# Swapping side chains on a minibinder for an archaeal RNase P subunit

The target was an RNase P subunit from the TACK group, or possibly one domain of it.

Target sequence: MFLFNIIEWTCVNKSRRLQKRIAQERVKTLFLNAINYSSSNPEVSRQQLEIIKRILLKFNIRLAYPYKIFFCRKCKSPLLPGMDSKIRIVNKPKLHVKILCLKCGNAYRKFIV

Starting minibinder: DDFEMKLRGYRAVVLGEPDNFPIFVRSKRELSEKEIEEIKRDAEEVFKKRYGSDYEVRKMGSNEDDEGNVEIAFFVSKKQ

This is the structural model for those sequences.
């Protein structure tokens, strides 16, 4: 009885890990598609980013750089760099990139380290 | 790691992970499609030399600041 419960628990955890890994690979593919469409079909690109957002929430996946730049930190909207966000290279107080969301007006800074 | 460099003489800032890099290039004026392609080819060569792999460079978009300077966003991804 006890061994059967351990085996079931182990199988459930492997399936959940596999599902999350599959979701991470799907997210990578969708990002490449969004980037490929960003100039030629921005609306399709934004739709891909919305799908990514839903997958991240469903599987509790946290984004890192460089992928964080594609979403506003405040309003969470998809941001195509240079179209939906204004980008500036700023030297003071230290070298950084300022990213302004054109949808909600939020700005944030990524320091170059 | 992030870093700064020159691409075709233009200032560029790179946000880095091994396989995928947004690049932000600053220019004092709008660039032609020929100039954009030259920057893309220069980036491919620089990343090949720096990381030893083939990379693909795509332009994502651009915007102008209050002073007439243009920031151009590119994305560099490692070829599979």
């Amino acid at each position: 009885m006890f061994l059967f419960n351990i085996i079931e628990w182990t199988c459930v955890n492997k399936s959940r890990r596999l599902q999350k890994r599959i979701a991470q690979e799907r997210v990578k593919t969708l990002f490449l598609n969004a980037i490929n469409y960003s100039s030629s079909n921005p609306e399709v690109s934004r739709q891909q980013l919305e799908i990514i957002k839903r997958i991240l929430l469903k599987f509790n996946i946290r984004l890192a750089y460089p992928y964080k730049i594609f979403f506003c930190r405040k309003c969470k909207s998809p941001l195509l760099p240079g179209m939906d966000s204004k980008i500036r290279i700023v030297n003071k107080p230290k070298l950084h990139v300022k990213i302004l969301c054109l949808k909600c007006g939020n700005a944030y800074r990524k320091f170059i380290v | 790691d992030d870093f700064e460099m020159k691409l075709r003489g233009y200032r560029a800032v790179v946000l880095g992970e091994p396989d995928n890099f947004p690049i932000f290039v600053r220019s004092k004026r709008e660039l032609s499609e020929k100039e954009i392609e030259e920057i893309k080819r220069d980036a491919e060569e620089v990343f090949k030399k720096r990381y030893g792999s083939d990379y693909e460079v795509r332009k994502m978009g651009s915007n102008e600041d209050d002073e007439g300077n243009v920031e151009i966003a590119f994305f560099v991804s490692k070829k599979q």

All structures and effects on binding here are a model's predictions, not measurements.

## N to S at position 63

This swap was classed as affinity-enhancing in the prediction and became the template. Like asparagine, serine in the binder's fourth strand lay against target K86 and hydrogen-bonded to the I87 backbone. Nearby, binder G61 gained a backbone hydrogen bond with target P81, so the smaller residue may have let the strand settle closer.

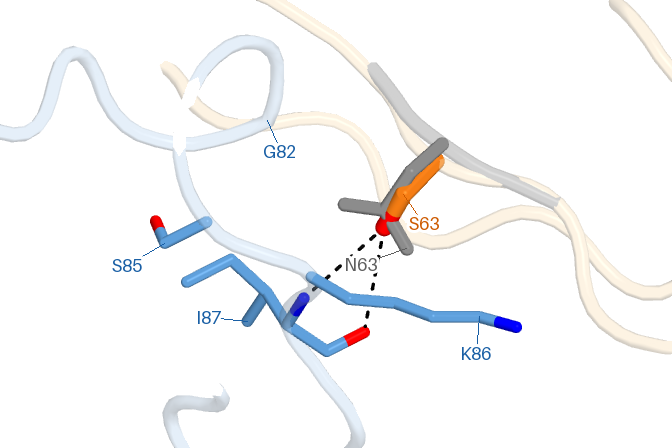
N to S at position 63 near target K86 and I87, with the old side chain gray, the new one orange and target residues blue. Dashes in these pictures mark polar contacts in a single prediction; the text goes by what most predictions agree on, which may be fewer bonds.

## K to V at position 59

In the computation, this swap left binding about unchanged, and the template stayed. Both side chains only grazed target S38 and S39. The bond from binder G61 to target P81 disappeared, which suggests it was not essential.

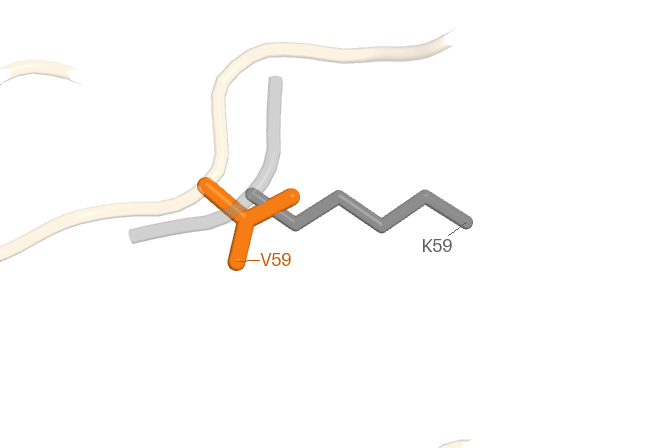
K to V at position 59, with no target residue close enough to draw.

## L to F at position 15

With this swap, the interface was predicted to bind better, and the variant became the template. Leucine, in the second strand, had reached only target K110, whereas phenylalanine also met Y65, P66, I69 and I112. The broad ring presumably covered a nonpolar patch that leucine could not span. Binder V13 also gained target L95, and binder E17 hydrogen-bonded to target Y67.

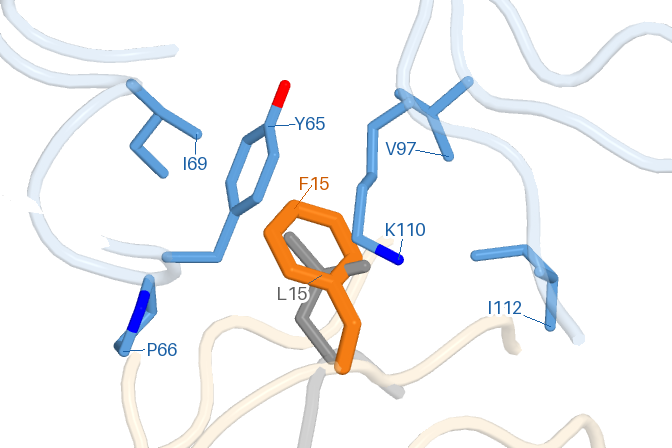
L to F at position 15, among target Y65, P66, I69, K110 and I112.

## R to T at position 58 and S to W at position 63

Together these swaps were predicted to impair binding, and both were dropped. T58 kept target I35 but lost arginine's hydrogen bond to N36. W63 rested against target G82 and K86 without serine's bonds to the I87 backbone and R88. Binder G61 and E71 also lost hydrogen bonds to the target backbone. The bulky indole may have pushed the strands apart, though neither swap was isolated.

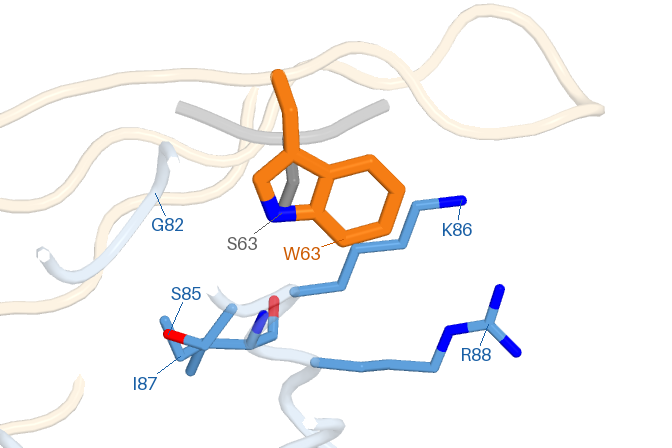
S to W at position 63, beside target G82, K86, I87 and R88.

## V to A at position 13 and E to Q at position 71

Applied to the template, this pair strongly disfavored modelled binding and was discarded. A13 kept target I89 and I112 but lost L95. In the fifth strand, E71 had formed a salt bridge with target R88 and a hydrogen bond to the I89 backbone. Neutral Q71 gave up both and shifted toward G82, S85, K86 and I87. Thinner nonpolar contact, the shift, or both could have been responsible.

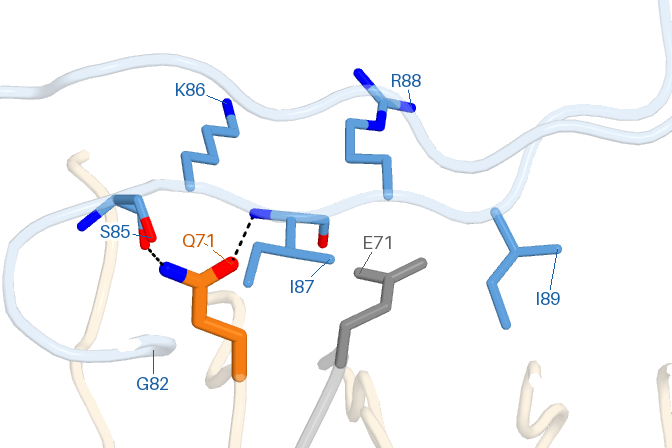
E to Q at position 71, near target residues S85 through I89.

## F to V at position 24

The prediction classed this swap as affinity-neutral, so phenylalanine stayed. Valine, in the third strand, kept target I87 and traded V97 for I89. Binder S62 and E64 gained backbone hydrogen bonds to the target, while D2 and S63 lost their bonds to its V113 and I87 backbone. These changes may have roughly cancelled.

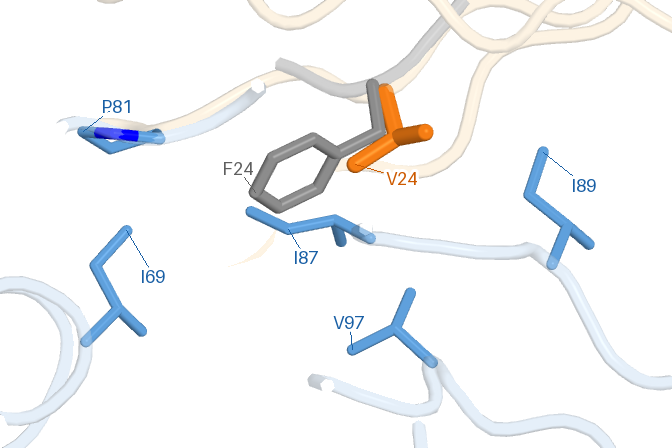
F to V at position 24, facing target I87, I89 and V97.

## E to Y at position 71

This swap was computed to strengthen binding and was carried forward. Tyrosine lay along target I87, R88 and I89, as glutamate had, but without the salt bridge or backbone hydrogen bond. The contacts alone did not explain the gain. An aromatic ring may cover the isoleucines and the arginine's aliphatic stem better, without the cost of stripping water from a charge.

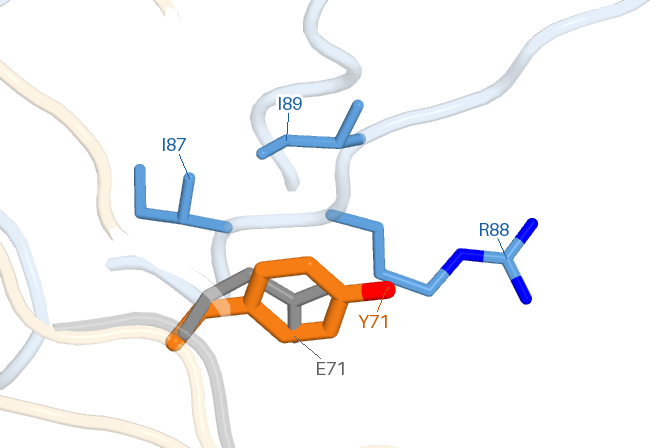
E to Y at position 71, against target I87, R88 and I89.

## E to K at position 17 and F to A at position 75

This variant's interface was predicted to bind worse, leaving the template in place. K17 lost glutamate's hydrogen bond to target Y67, and binder N20 lost its bond to the same tyrosine. F75 had covered target I35 and F70, whereas alanine hardly reached I35. Either the polar or the hydrophobic loss could have mattered.

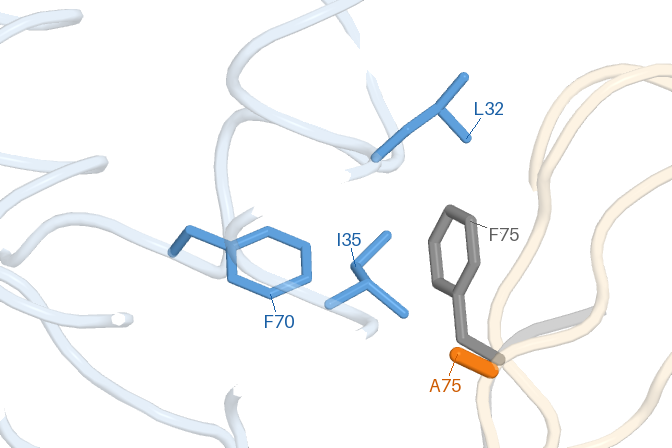
F to A at position 75, near target L32, I35 and F70.

## E to V at position 64

This swap probably made no difference to predicted binding and was not kept. Both residues merely brushed target K86, so the position apparently contributed little.

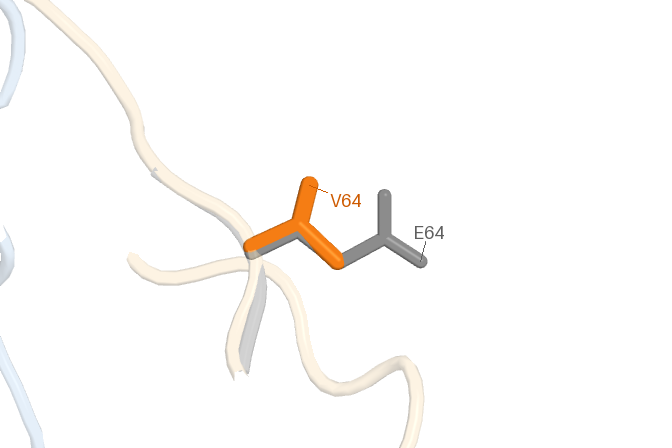
E to V at position 64, with no target residue within drawing range.

## V to D at position 13 and Y to F at position 71

On the template, these swaps sharply disfavored computed binding and were rejected. V13 had nestled among target I89, V97 and I112, but aspartate made only glancing contact with I89 and L95, as one would expect of a charge facing hydrocarbon. F71, lacking the hydroxyl, kept I89 but left I87 and R88. Binder R11 also lost its hydrogen bond to target N91. I would suspect the aspartate first, but position 71 changed too.

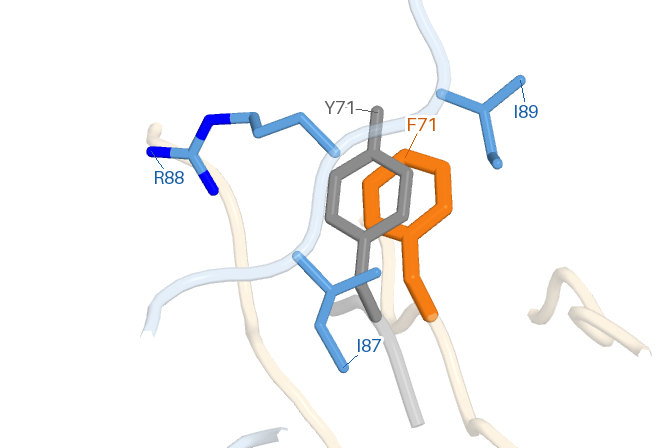
Y to F at position 71, alongside target I87, R88 and I89.

## F to A at position 3 and F to A at position 75

This pair was classed as affinity-reducing by the model and set aside. Position 3 only skimmed target I112 with either residue, while A75 kept target I35 but lost F70. With both A75 variants faring worse, the ring there seemed useful, although F3 might have supported the binder's own fold.

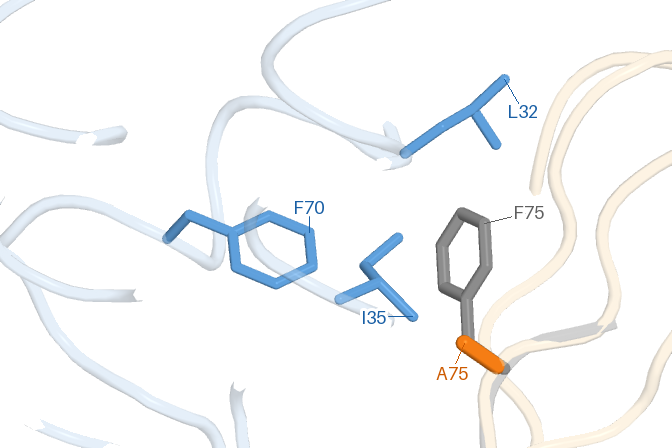
F to A at position 75, opposite target L32, I35 and F70.

## S to G at position 63

The calculation predicted weaker binding for this swap, so serine remained. Glycine lost target K86 and the hydrogen bond to I87, barely reaching G82. New backbone bonds from binder K59 and M60 to target S39 and S38 did not compensate. Since the I87 bond had vanished harmlessly in the V24 variant, lost packing or a floppier strand may have mattered more.

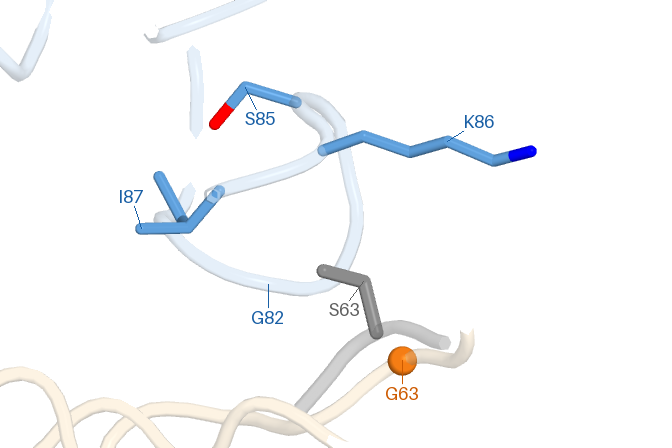
S to G at position 63, near target G82, K86 and I87.

## F to P at position 3 and E to L at position 4

This variant's modelled interface bound far worse, and neither swap was retained. P3 made closer contact with target I112, and L4 kept L95. However, binder D2 lost its salt bridge with target K110, its contact with I112 and its hydrogen bond to the V113 backbone. Proline lacks an amide hydrogen and restricts the backbone, so it may have distorted the first strand, though leucine could share the blame.

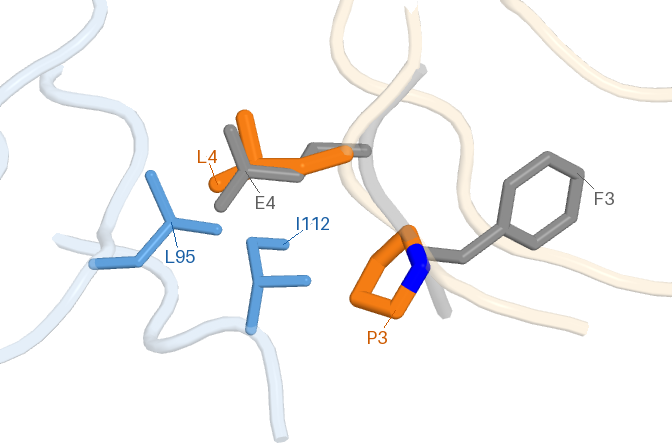
F to P at position 3 and E to L at position 4, with target L95 and I112.

## R to S at position 58

This swap likely made no difference to computed binding, and arginine stayed. Serine gave up target I35 and the hydrogen bond to N36, which it scarcely touched. Those contacts seemed dispensable, pointing to W63 as the likelier problem in the earlier pair with T58.

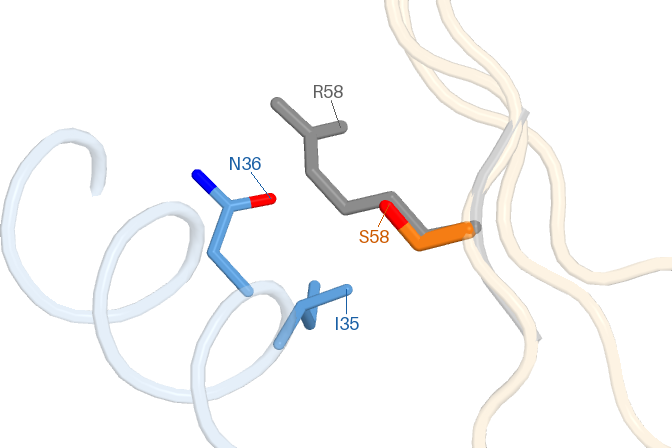
R to S at position 58, next to target I35 and N36.

## M to K at position 60

Placed on the template, this swap heavily disfavored predicted binding and was dropped. Methionine had bridged target I35, F70 and P81. Lysine kept I35 and hydrogen-bonded to its backbone, but lost the other two. Although similar in length, it probably could not bury its charged tip in that hydrophobic pocket.

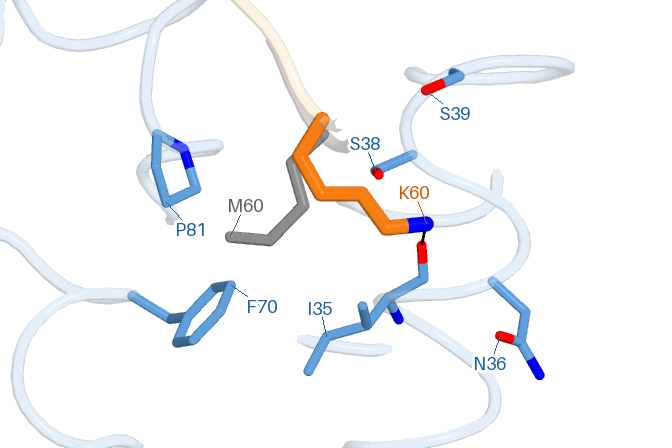
M to K at position 60, among target I35, F70 and P81.

## E to D at position 17

The predicted class for this swap was affinity-neutral, and glutamate stayed. The shorter aspartate lost the hydrogen bond to target Y67 and only grazed it and P66. That bond was apparently worth little, adding to the suspicion that A75 had hurt the variant with K17.

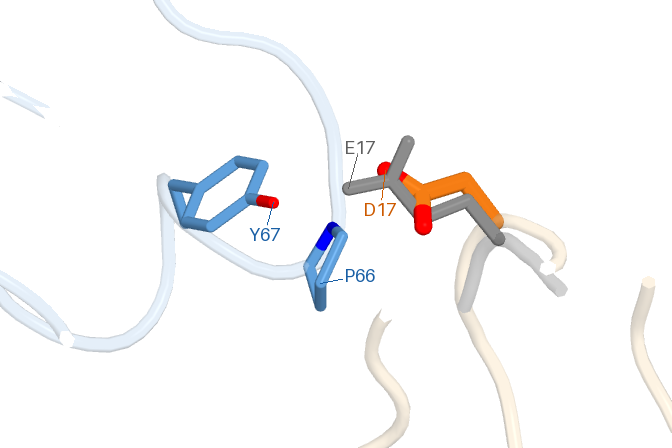
E to D at position 17, beside target P66 and Y67.

## P to I at position 22 and S to N at position 63

These swaps were predicted to strengthen binding, and both were kept. I22, in the third strand, retained target P66 and I69 and added F70. N63, the starting residue, kept target K86 and the bond to I87 while also contacting G82 and the rest of I87. Because serine had earlier beaten asparagine, isoleucine's longer hydrophobic reach was the more plausible cause, but it was never tried alone.

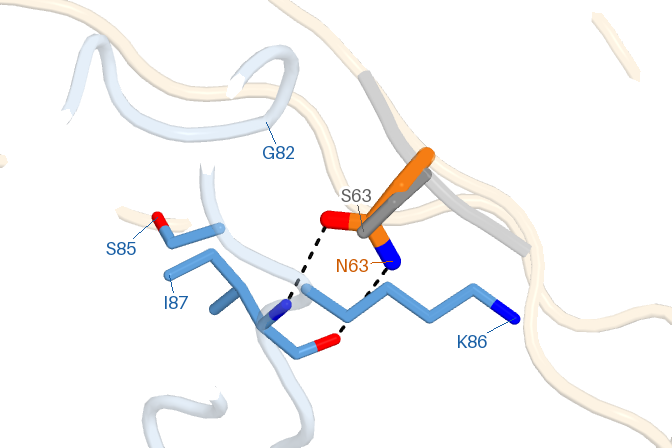
S to N at position 63, against target G82, K86 and I87.

## What this target wants from a binder

That last variant was the best overall, with a confidently modelled interface and far better predicted binding than the start. It differed from the start only at F15, I22 and Y71.

Final minibinder: DDFEMKLRGYRAVVFGEPDNFIIFVRSKRELSEKEIEEIKRDAEEVFKKRYGSDYEVRKMGSNEDDEGNVYIAFFVSKKQ

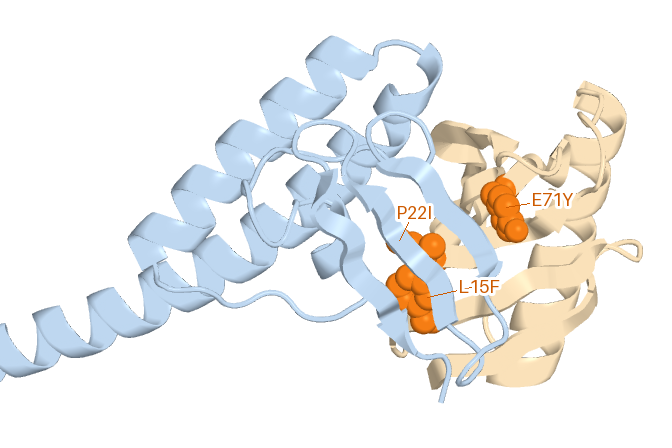
The final complex, with the target pale blue, the binder pale orange and side chains that differ from the start as orange spheres.

The predictions favored a binder sheet that covered the target's hydrophobic surface. Single swaps supported an aromatic ring at position 15 over target Y65, P66, I69 and I112, methionine at 60 among I35, F70 and P81, and tyrosine at 71 along I87 to I89. Paired swaps suggested, less firmly, valine at 13 against target I89 and I112, isoleucine at 22 reaching F70, and phenylalanine at 75 over I35 and F70.

They also favored a modest polar residue, serine or asparagine, at binder position 63 beside the target's I87 backbone, and an undisturbed first strand holding D2 against target K110. Binder positions 17, 58, 59 and 64 each tolerated a swap, and position 24 accepted a smaller hydrophobic residue.

The predictions argued against lysine at 60 and glycine at 63 and, from pairs only, against alanine or aspartate at 13, alanine at 75, tryptophan at 63 and proline at 3. Individual hydrogen bonds were often expendable, and a new one did not make up for lost hydrophobic contact at position 60.